A phenylalanine near the N terminus marks this site on UDP-4-amino-4,6-dideoxy-N-acetyl-beta-L-altrosamine N-acetyltransferase, from an unclassified Janthinobacterium. A 73-residue minibinder covers it and the nearby helices using its own second and third helices and the loop between them.

Target sequence: MPSFADYSLRRIKASDRDLLRTWRNKDNIRENMYTDHIIGELEHNKWFEKALLDTVNHYFVFEYQERPVGFVSFTKVNVLDRRSDWAFYLGETDVPKGSGSAMEYFALVQAFEVLNFRKLCCEVFSFNQLVVNLHKKFGFQQEGLFKQHMKKSESFQDVVALALFDTEWVASKNTLFNRCFR

Starting binder: MSESLSEEEKEELVEELKRILDRIAREYGVDPAYVEKYVDFFRRFPPDEEGKELFVESFERFAKRESRRRERR

Here is the predicted structure of the unmutated complex.
């Protein structure tokens, strides 16, 4: 298992612009996202400039040994309810086993301990069982199933709604640290 | 409820962690920047005694790995 020392989570910066577009347009990443079209340079740059200035939503790059390898976002932030949606992906494949778990651990600390969220929510296509199972291992629980919610390719796909509360995170953070890092 | 710590108790754990990790870093020749990384993360973790022990164990494994890598070169 990788060491905690090998990883970091940092806010996006201007030099990430083209890399984030490259990652987002990879087939394996697009097929698991709501938006499936190839994102053009102008469309991406508009989004990126807004993301750099956003004071409500939060966007991060996950690094392995100082190399950008993944992306984490917190969106649809409700400040009064202390609730947010989140999403993530690994943009690089040349990473140690367990890097996805490491990224989720860093993201949960960011969400609950730095950003002070009470409830963290995500929506995942049911066919993406690797991600659904990963979230469940971190304590996320299913709150809903949106049947035939989104068209992907030639068919409508189910979407699972998952959530995790700050109190559940605090209760498990030490056990999870030990599982994620050697 | 017995697991709730005052802000002073949390800071004492952070200071103790830093002292331990600084010693390990000197022993194995690890860049002090890694001590700061662990300490900064632990401060927001939030600090508790079990967490301190986990962070020490994690850092020591890392330090030993880095020492062995330098010896292989």
């Amino acid at each position: 298992m990788p060491s905690f020392a090998d990883y970091s989570l940092r806010r996006i910066k201007a030099s990430d612009r083209d890399l984030l577009r490259t990652w987002r347009n990879k087939d394996n990443i697009r097929e698991n996202m709501y938006t499936d079209h190839i994102i053009g340079e102008l469309e991406h740059n508009k989004w990126f400039e807004k993301a750099l200035l956003d004071t409500v939503n939060h966007y991060f790059v996950f690094e392995y040994q100082e190399r950008p390898v993944g992306f984490v976002s917190f969106t649809k932030v409700n400040v009064l309810d202390r609730r947010s949606d989140w999403a993530f992906y690994l943009g690089e494949t040349d990473v140690p086993k367990g890097s996805g778990s490491a990224m989720e651990y860093f993201a949960l600390v960011q969400a609950f301990e730095v950003l002070n969220f009470r409830k963290l929510c995500c929506e995942v296509f049911s066919f993406n069982q690797l991600v659904v199972n990963l979230h469940k291992k971190f304590g996320f629980q299913q709150e809903g199933l949106f049947k035939q919610h989104m068209k992907k390719s030639e068919s409508f796909q189910d979407v699972v709604a998952l959530a995790l509360f700050d109190t559940e995170w605090v209760a498990s953070k030490n056990t999870l640290f030990n599982r994620c890092f050697r | 409820m017995s697991e709730s710590l005052s802000e002073e108790e949390k800071e004492e754990l952070v200071e103790e962690l830093k002292r331990i990790l600084d010693r390990i870093a000197r022993e194995y020749g690890v860049d002090p920047a890694y001590v700061e990384k662990y300490v900064d993360f632990f401060r927001r973790f939030p600090p508790d005694e079990e967490g301190k022990e986990l962070f020490v164990e994690s850092f020591e494994r890392f330090a030993k790995r880095e020492s062995r890598r330098r010896e292989r070169r």

All structures and effects described here are computed, so they are plausible but have not been checked by experiment. Each variant is made from the best design so far, called the reference, and is compared with it.

## Variant 1: position 65

Editing Arg65 to Met, in helix 3, weakens predicted binding. The arginine forms a salt bridge with target Asp6, whereas the uncharged methionine finds no lasting partner. Losing the charge pair probably explains the result, and Arg65 stays.

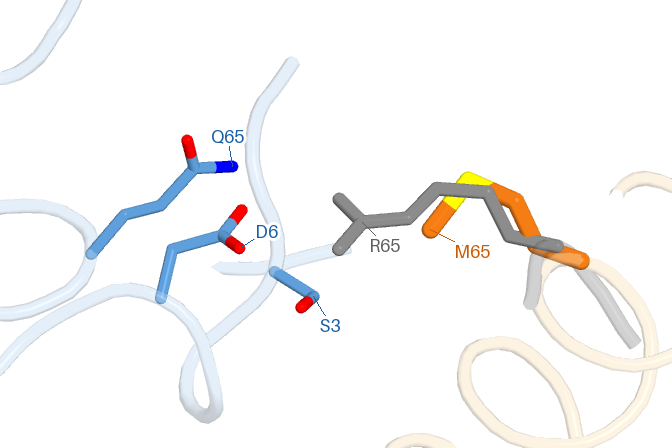
Arg65 to Met, with the old side chain in gray, the new one in orange, and target Ser3, Asp6 and Gln65 in blue. Each close-up shows one of several predicted models, with close polar atoms joined by dashes; only those that persist from model to model count as bonds in the text.

## Variant 2: positions 41 and 58

With Phe41 to Tyr in helix 2 and Ser58 to Asp in helix 3, the variant comes out ahead in the prediction and becomes the reference. Tyr41 still lies against target Phe4 and Phe106, though here it loses Tyr105 and Val109. Asp58 keeps the serine's contact with target Phe177, adds Ser3 and Phe4, and hydrogen bonds to the Phe4 backbone. A carboxylate suits an exposed backbone NH, but the gain cannot be assigned to either edit alone.

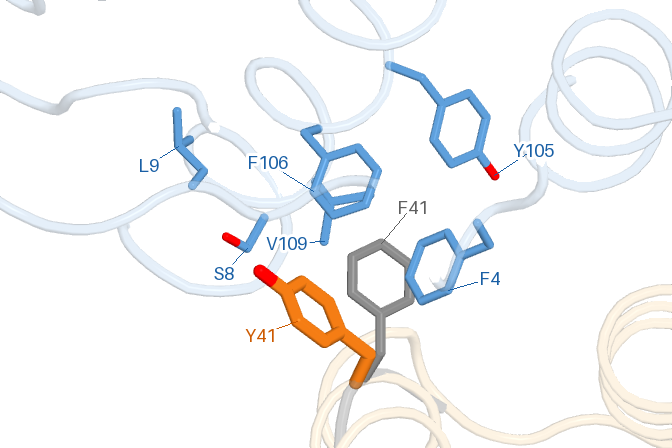
Phe41 to Tyr beside target Phe4, Tyr105, Phe106 and Val109.

## Variant 3: positions 54 and 62

Computed binding goes down sharply with Leu54 to Met and Phe62 to Met, both in helix 3. In the reference, Leu54 rests on target Asn174, Phe177 and Asn178, and Phe62 covers target Ala5. The variant cannot be placed reliably on the target. Flexible methionines may fit these surfaces less snugly, although either edit could be responsible. Neither is kept.

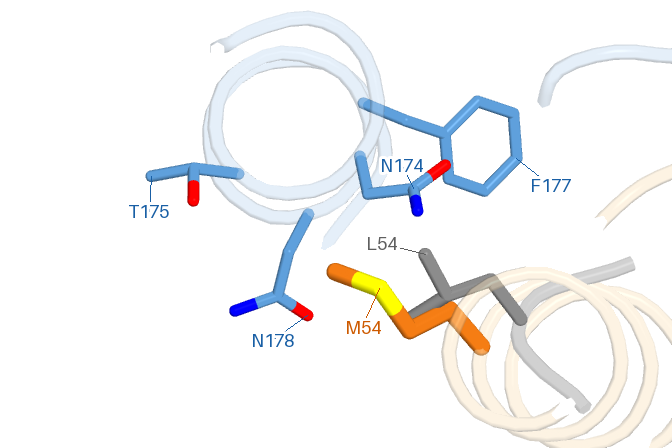
Leu54 to Met near target Asn174, Phe177 and Asn178.

## Variant 4: position 58

Asp58 to Leu has a large negative predicted effect. The aspartate touches target Ser3, Phe4 and Phe177 and bonds to the Phe4 backbone, while the leucine variant has no well-defined binding position. A leucine side chain cannot accept a hydrogen bond, which suggests that this polar link matters. Asp58 remains.

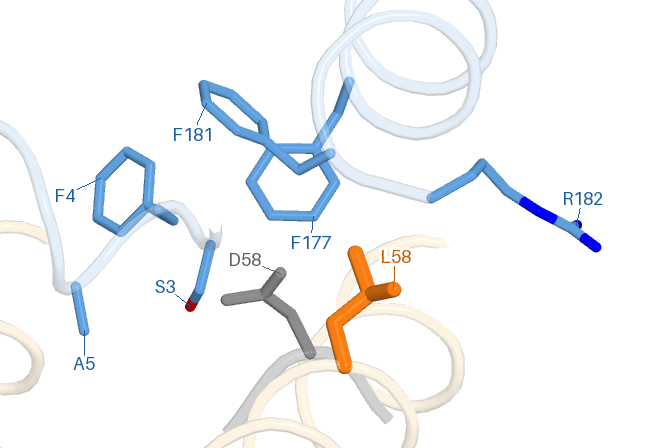
Asp58 to Leu, laid onto the reference pose, with target Ser3, Phe4 and Phe177.

## Variant 5: positions 58 and 62

Combining Asp58 to Thr with Phe62 to Ile is expected to give a much weaker binder, so the reference stands. Its contacts from Asp58 to target Phe4 and from Phe62 to target Ala5 cannot be traced in the variant, whose placement is uncertain. Both new residues are beta-branched, which helices tolerate poorly, and threonine lacks the charge. Either factor might contribute.

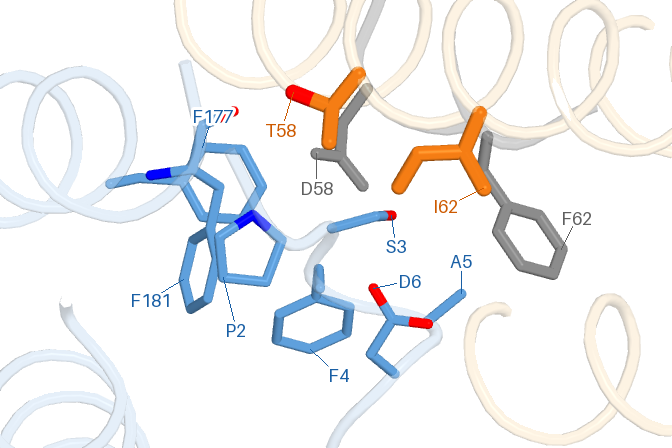
Asp58 to Thr and Phe62 to Ile, overlaid on the reference pose near target Ser3, Phe4, Ala5 and Phe177.

## Variant 6: position 44

Computed binding goes up with Arg44 to Ile, at the end of helix 2, and the edit is carried forward. The arginine only grazes target Glu113 and Val114, and isoleucine brushes these and Val109. Elsewhere, binder Lys37 gains a hydrogen bond to the target Phe4 backbone, and binder Phe45 and Pro46 regain contact with target Asn174 and Lys173, respectively. A compact nonpolar side chain may suit the valines, but its contacts are so light that the benefit could be indirect.

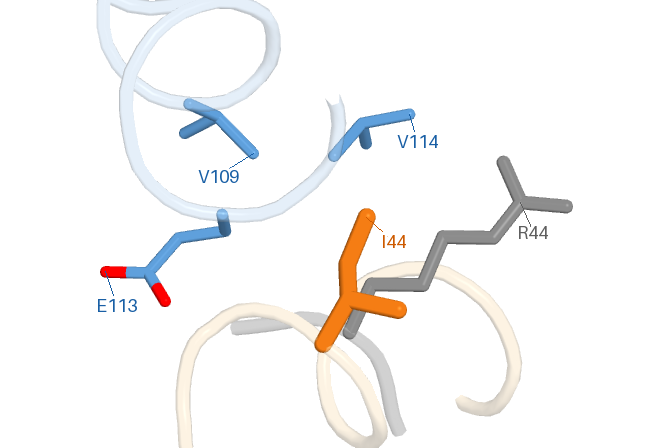
Arg44 to Ile facing target Val109, Glu113 and Val114.

## Variant 7: position 61

Arg61 to Gly, in helix 3, comes out far behind in the prediction and is dropped. The arginine hydrogen bonds to the backbone of target Met1 and Phe181, and glycine reaches neither. Binder Tyr38 and Asp58 also lose hydrogen bonds to target Ser3, and binder Phe45 leaves target Asn174. The long side chain appears to tie together both ends of the target chain, and glycine may also loosen the helix.

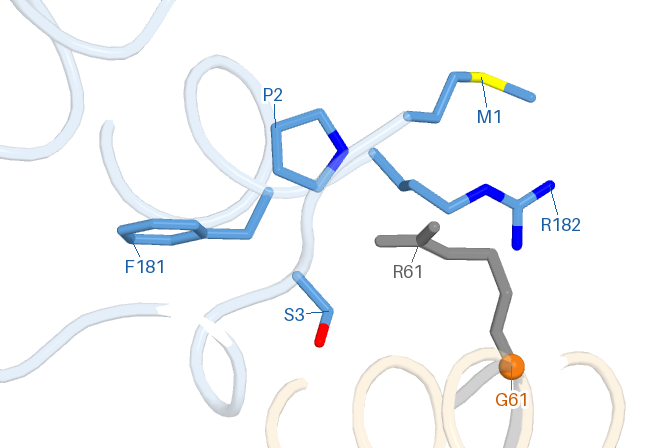
Arg61 to Gly with target Met1, Pro2, Ser3, Phe181 and Arg182.

## Variant 8: positions 41 and 45

Predicted binding is far weaker with Tyr41 to Pro and Phe45 to Leu, and the pair is discarded. Tyr41 normally meets target Phe4, Phe106 and Val109, while Phe45, in the loop, meets target Lys173 and Asn174. No dependable complex emerges for the variant. Proline removes an aromatic ring and tends to break helices, making it the likelier cause, though this variant does not separate the edits.

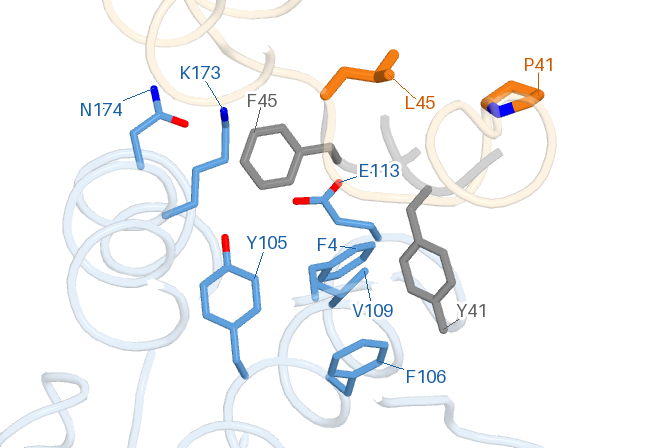
Tyr41 to Pro and Phe45 to Leu, laid onto the reference pose by target Phe4, Phe106, Val109 and Lys173.

## Variant 9: position 38

For Tyr38 to Trp, in helix 2, the predicted effect is strongly negative. Tyrosine lies over target Phe4 and Ala5 and hydrogen bonds to Ser3 and the Ala5 backbone. With tryptophan, the binder's position becomes uncertain. The bulkier ring has no hydroxyl and probably cannot reproduce this combination of packing and bonding, so Tyr38 stays.

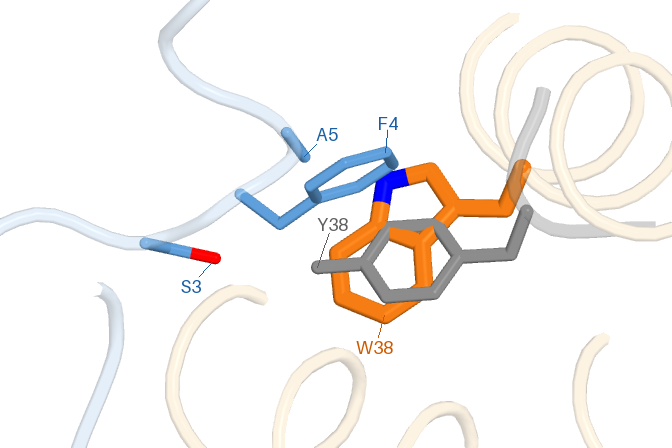
Tyr38 to Trp beside target Ser3, Phe4 and Ala5.

## Variant 10: position 37

Lys37 to Val, in helix 2, sends computed binding steeply down. The lysine's amino group bonds to the backbone of target Phe4, Ala5 and Tyr7, and the valine variant yields no trustworthy arrangement. A short nonpolar side chain would presumably leave those carbonyls without a donor. Lys37 is retained.

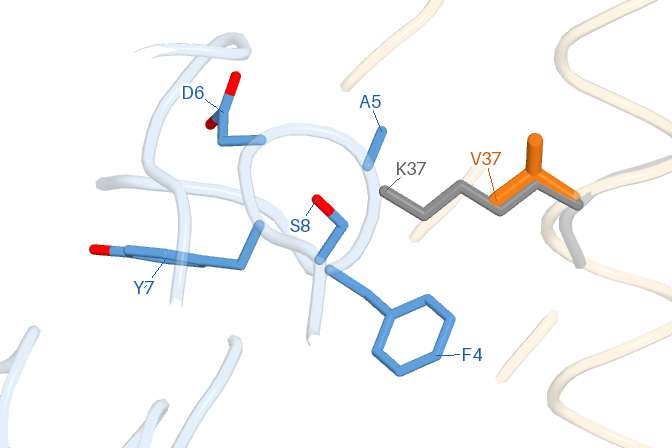
Lys37 to Val, superimposed on the reference pose, with target Phe4, Ala5 and Tyr7.

## Variant 11: position 45

On its own, Phe45 to Leu strengthens predicted binding and gives a new reference. Leucine keeps the contact with target Lys173 and trades polar Asn174 for nonpolar Val109, plausibly a better partner for an aliphatic side chain. The result also points to proline as the problem in variant 8, showing how one edit can hide the benefit of another.

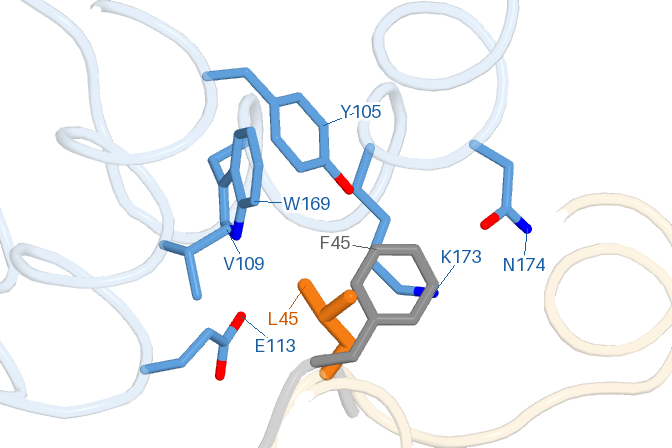
Phe45 to Leu among target Val109, Trp169, Lys173 and Asn174.

## Variant 12: position 11

Glu11 to Gln, in helix 1, leaves computed binding essentially unchanged. Neither residue holds a contact with the target, which probably explains why the charge matters little. The reference keeps Glu11.

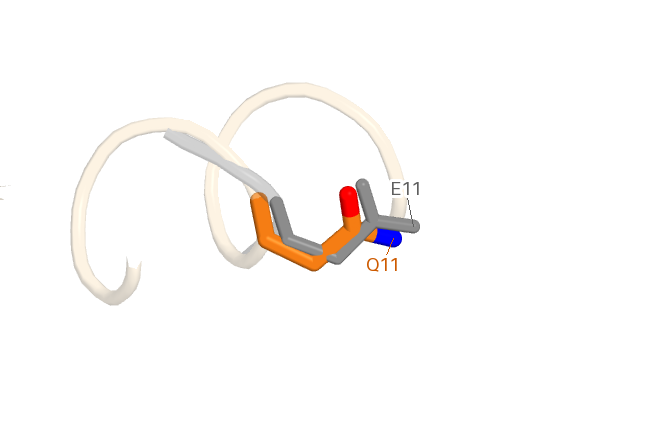
Glu11 to Gln, with no target residue close enough to be drawn.

## Variant 13: positions 41 and 58

Tyr41 to Phe together with Asp58 to Leu falls far behind in the prediction, and neither is adopted. Phe41 adds contacts with target Tyr105 and Phe177. Leu58 touches target Phe177 and Arg182 but loses Ser3 and the bond to the Phe4 backbone. Binder Lys37 and Tyr38 also lose hydrogen bonds to the target backbone, and binder Arg65 comes close to the like charge of target Arg182. In line with variant 4, more hydrophobic contact seems unable to replace the polar network.

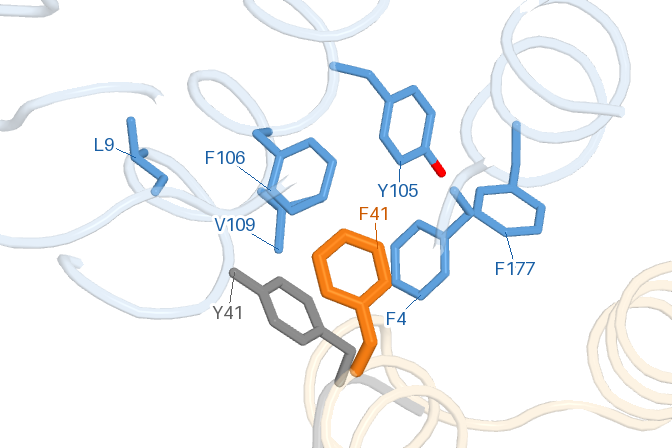
Tyr41 to Phe with target Phe4, Tyr105, Phe106, Val109 and Phe177.

## Variant 14: position 38

The variant carrying Tyr38 to Glu is expected to be a far weaker binder and is set aside. Its position on the target is unresolved. Glutamate has no ring to cover target Phe4 and Ala5, and it cannot donate a hydrogen bond as tyrosine can, so it probably suits this spot poorly.

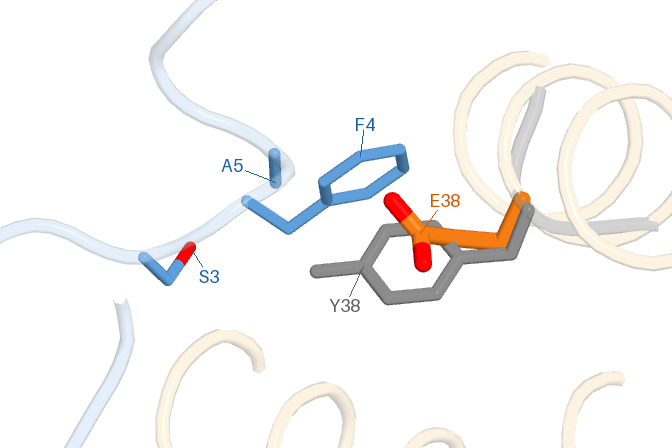
Tyr38 to Glu, laid onto the reference pose near target Ser3, Phe4 and Ala5.

## Variant 15: position 38

With Tyr38 to Lys, computed binding drops a long way, and the reference is unchanged. Lysine still touches target Phe4 and Ala5, but bonds to the backbone of Phe4 and Tyr7 instead of Ala5. Binder Lys37 gives up its bonds to target Phe4 and Ala5 and pairs with target Glu66, while binder Tyr34 leaves Ala5. New contacts from binder Tyr41 and Ile44 apparently do not make up for this rearrangement. All three replacements suggest that tyrosine's particular shape and hydroxyl matter here.

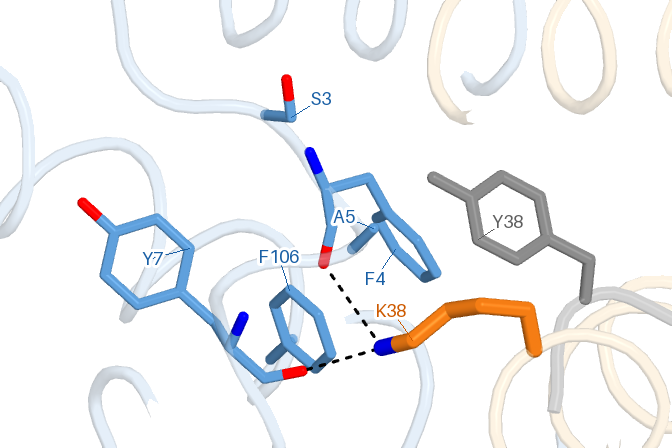
Tyr38 to Lys beside target Phe4, Ala5 and Tyr7.

## Variant 16: positions 50 and 69

The predicted effect of Glu50 to Lys with Arg69 to Met, both in helix 3, is roughly neutral, and neither is kept. Lys50 still lies against target Asn174 but lacks the glutamate's hydrogen bond, and Met69 loses a glancing contact with target Gln65. These interactions seem to contribute little, unless the two edits offset each other.

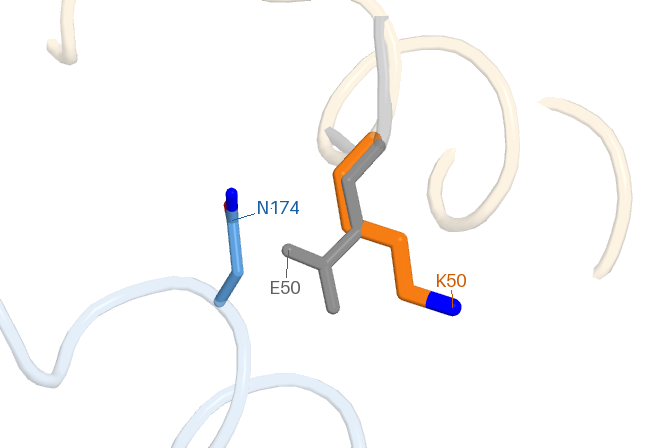
Glu50 to Lys next to target Asn174.

## The resulting design

The best design is variant 11, which comes out far ahead of the start in the prediction. It carries Phe41 to Tyr, Arg44 to Ile, Phe45 to Leu and Ser58 to Asp.

Final binder: MSESLSEEEKEELVEELKRILDRIAREYGVDPAYVEKYVDYFRILPPDEEGKELFVEDFERFAKRESRRRERR

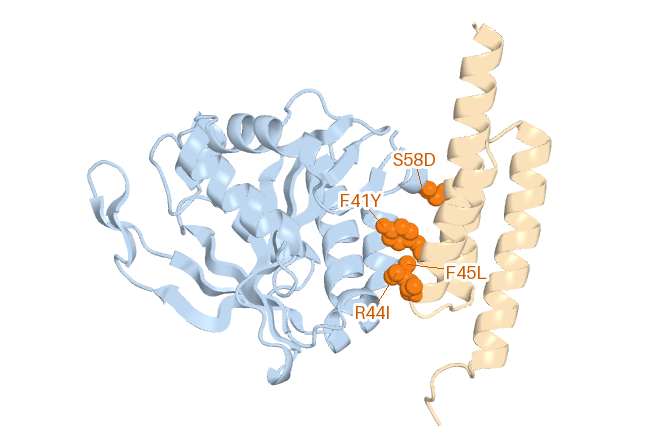
The whole final complex, with the target in pale blue, the binder in pale orange and the side chains that differ from the start as orange spheres.

Above all, the predictions favor a binder that hydrogen bonds to the target's N-terminal backbone. This calls for long, positively charged donors at Lys37 and Arg61, a ring with a hydroxyl at Tyr38, and a short acceptor at Asp58. Binder Arg65 adds a salt bridge to target Asp6.

Around this network, they favor an aromatic residue at position 41 against target Phe4 and Phe106, and aliphatic residues at 44 and 45 toward target Val109. Binder Leu54 on target Phe177 and binder Phe62 on target Ala5 appear worth keeping, although neither is tested alone. The predictions argue against proline or glycine within the contacting helices, against tryptophan or a charge at position 38, and against trading the hydrogen bonds to the target backbone for hydrophobic contact.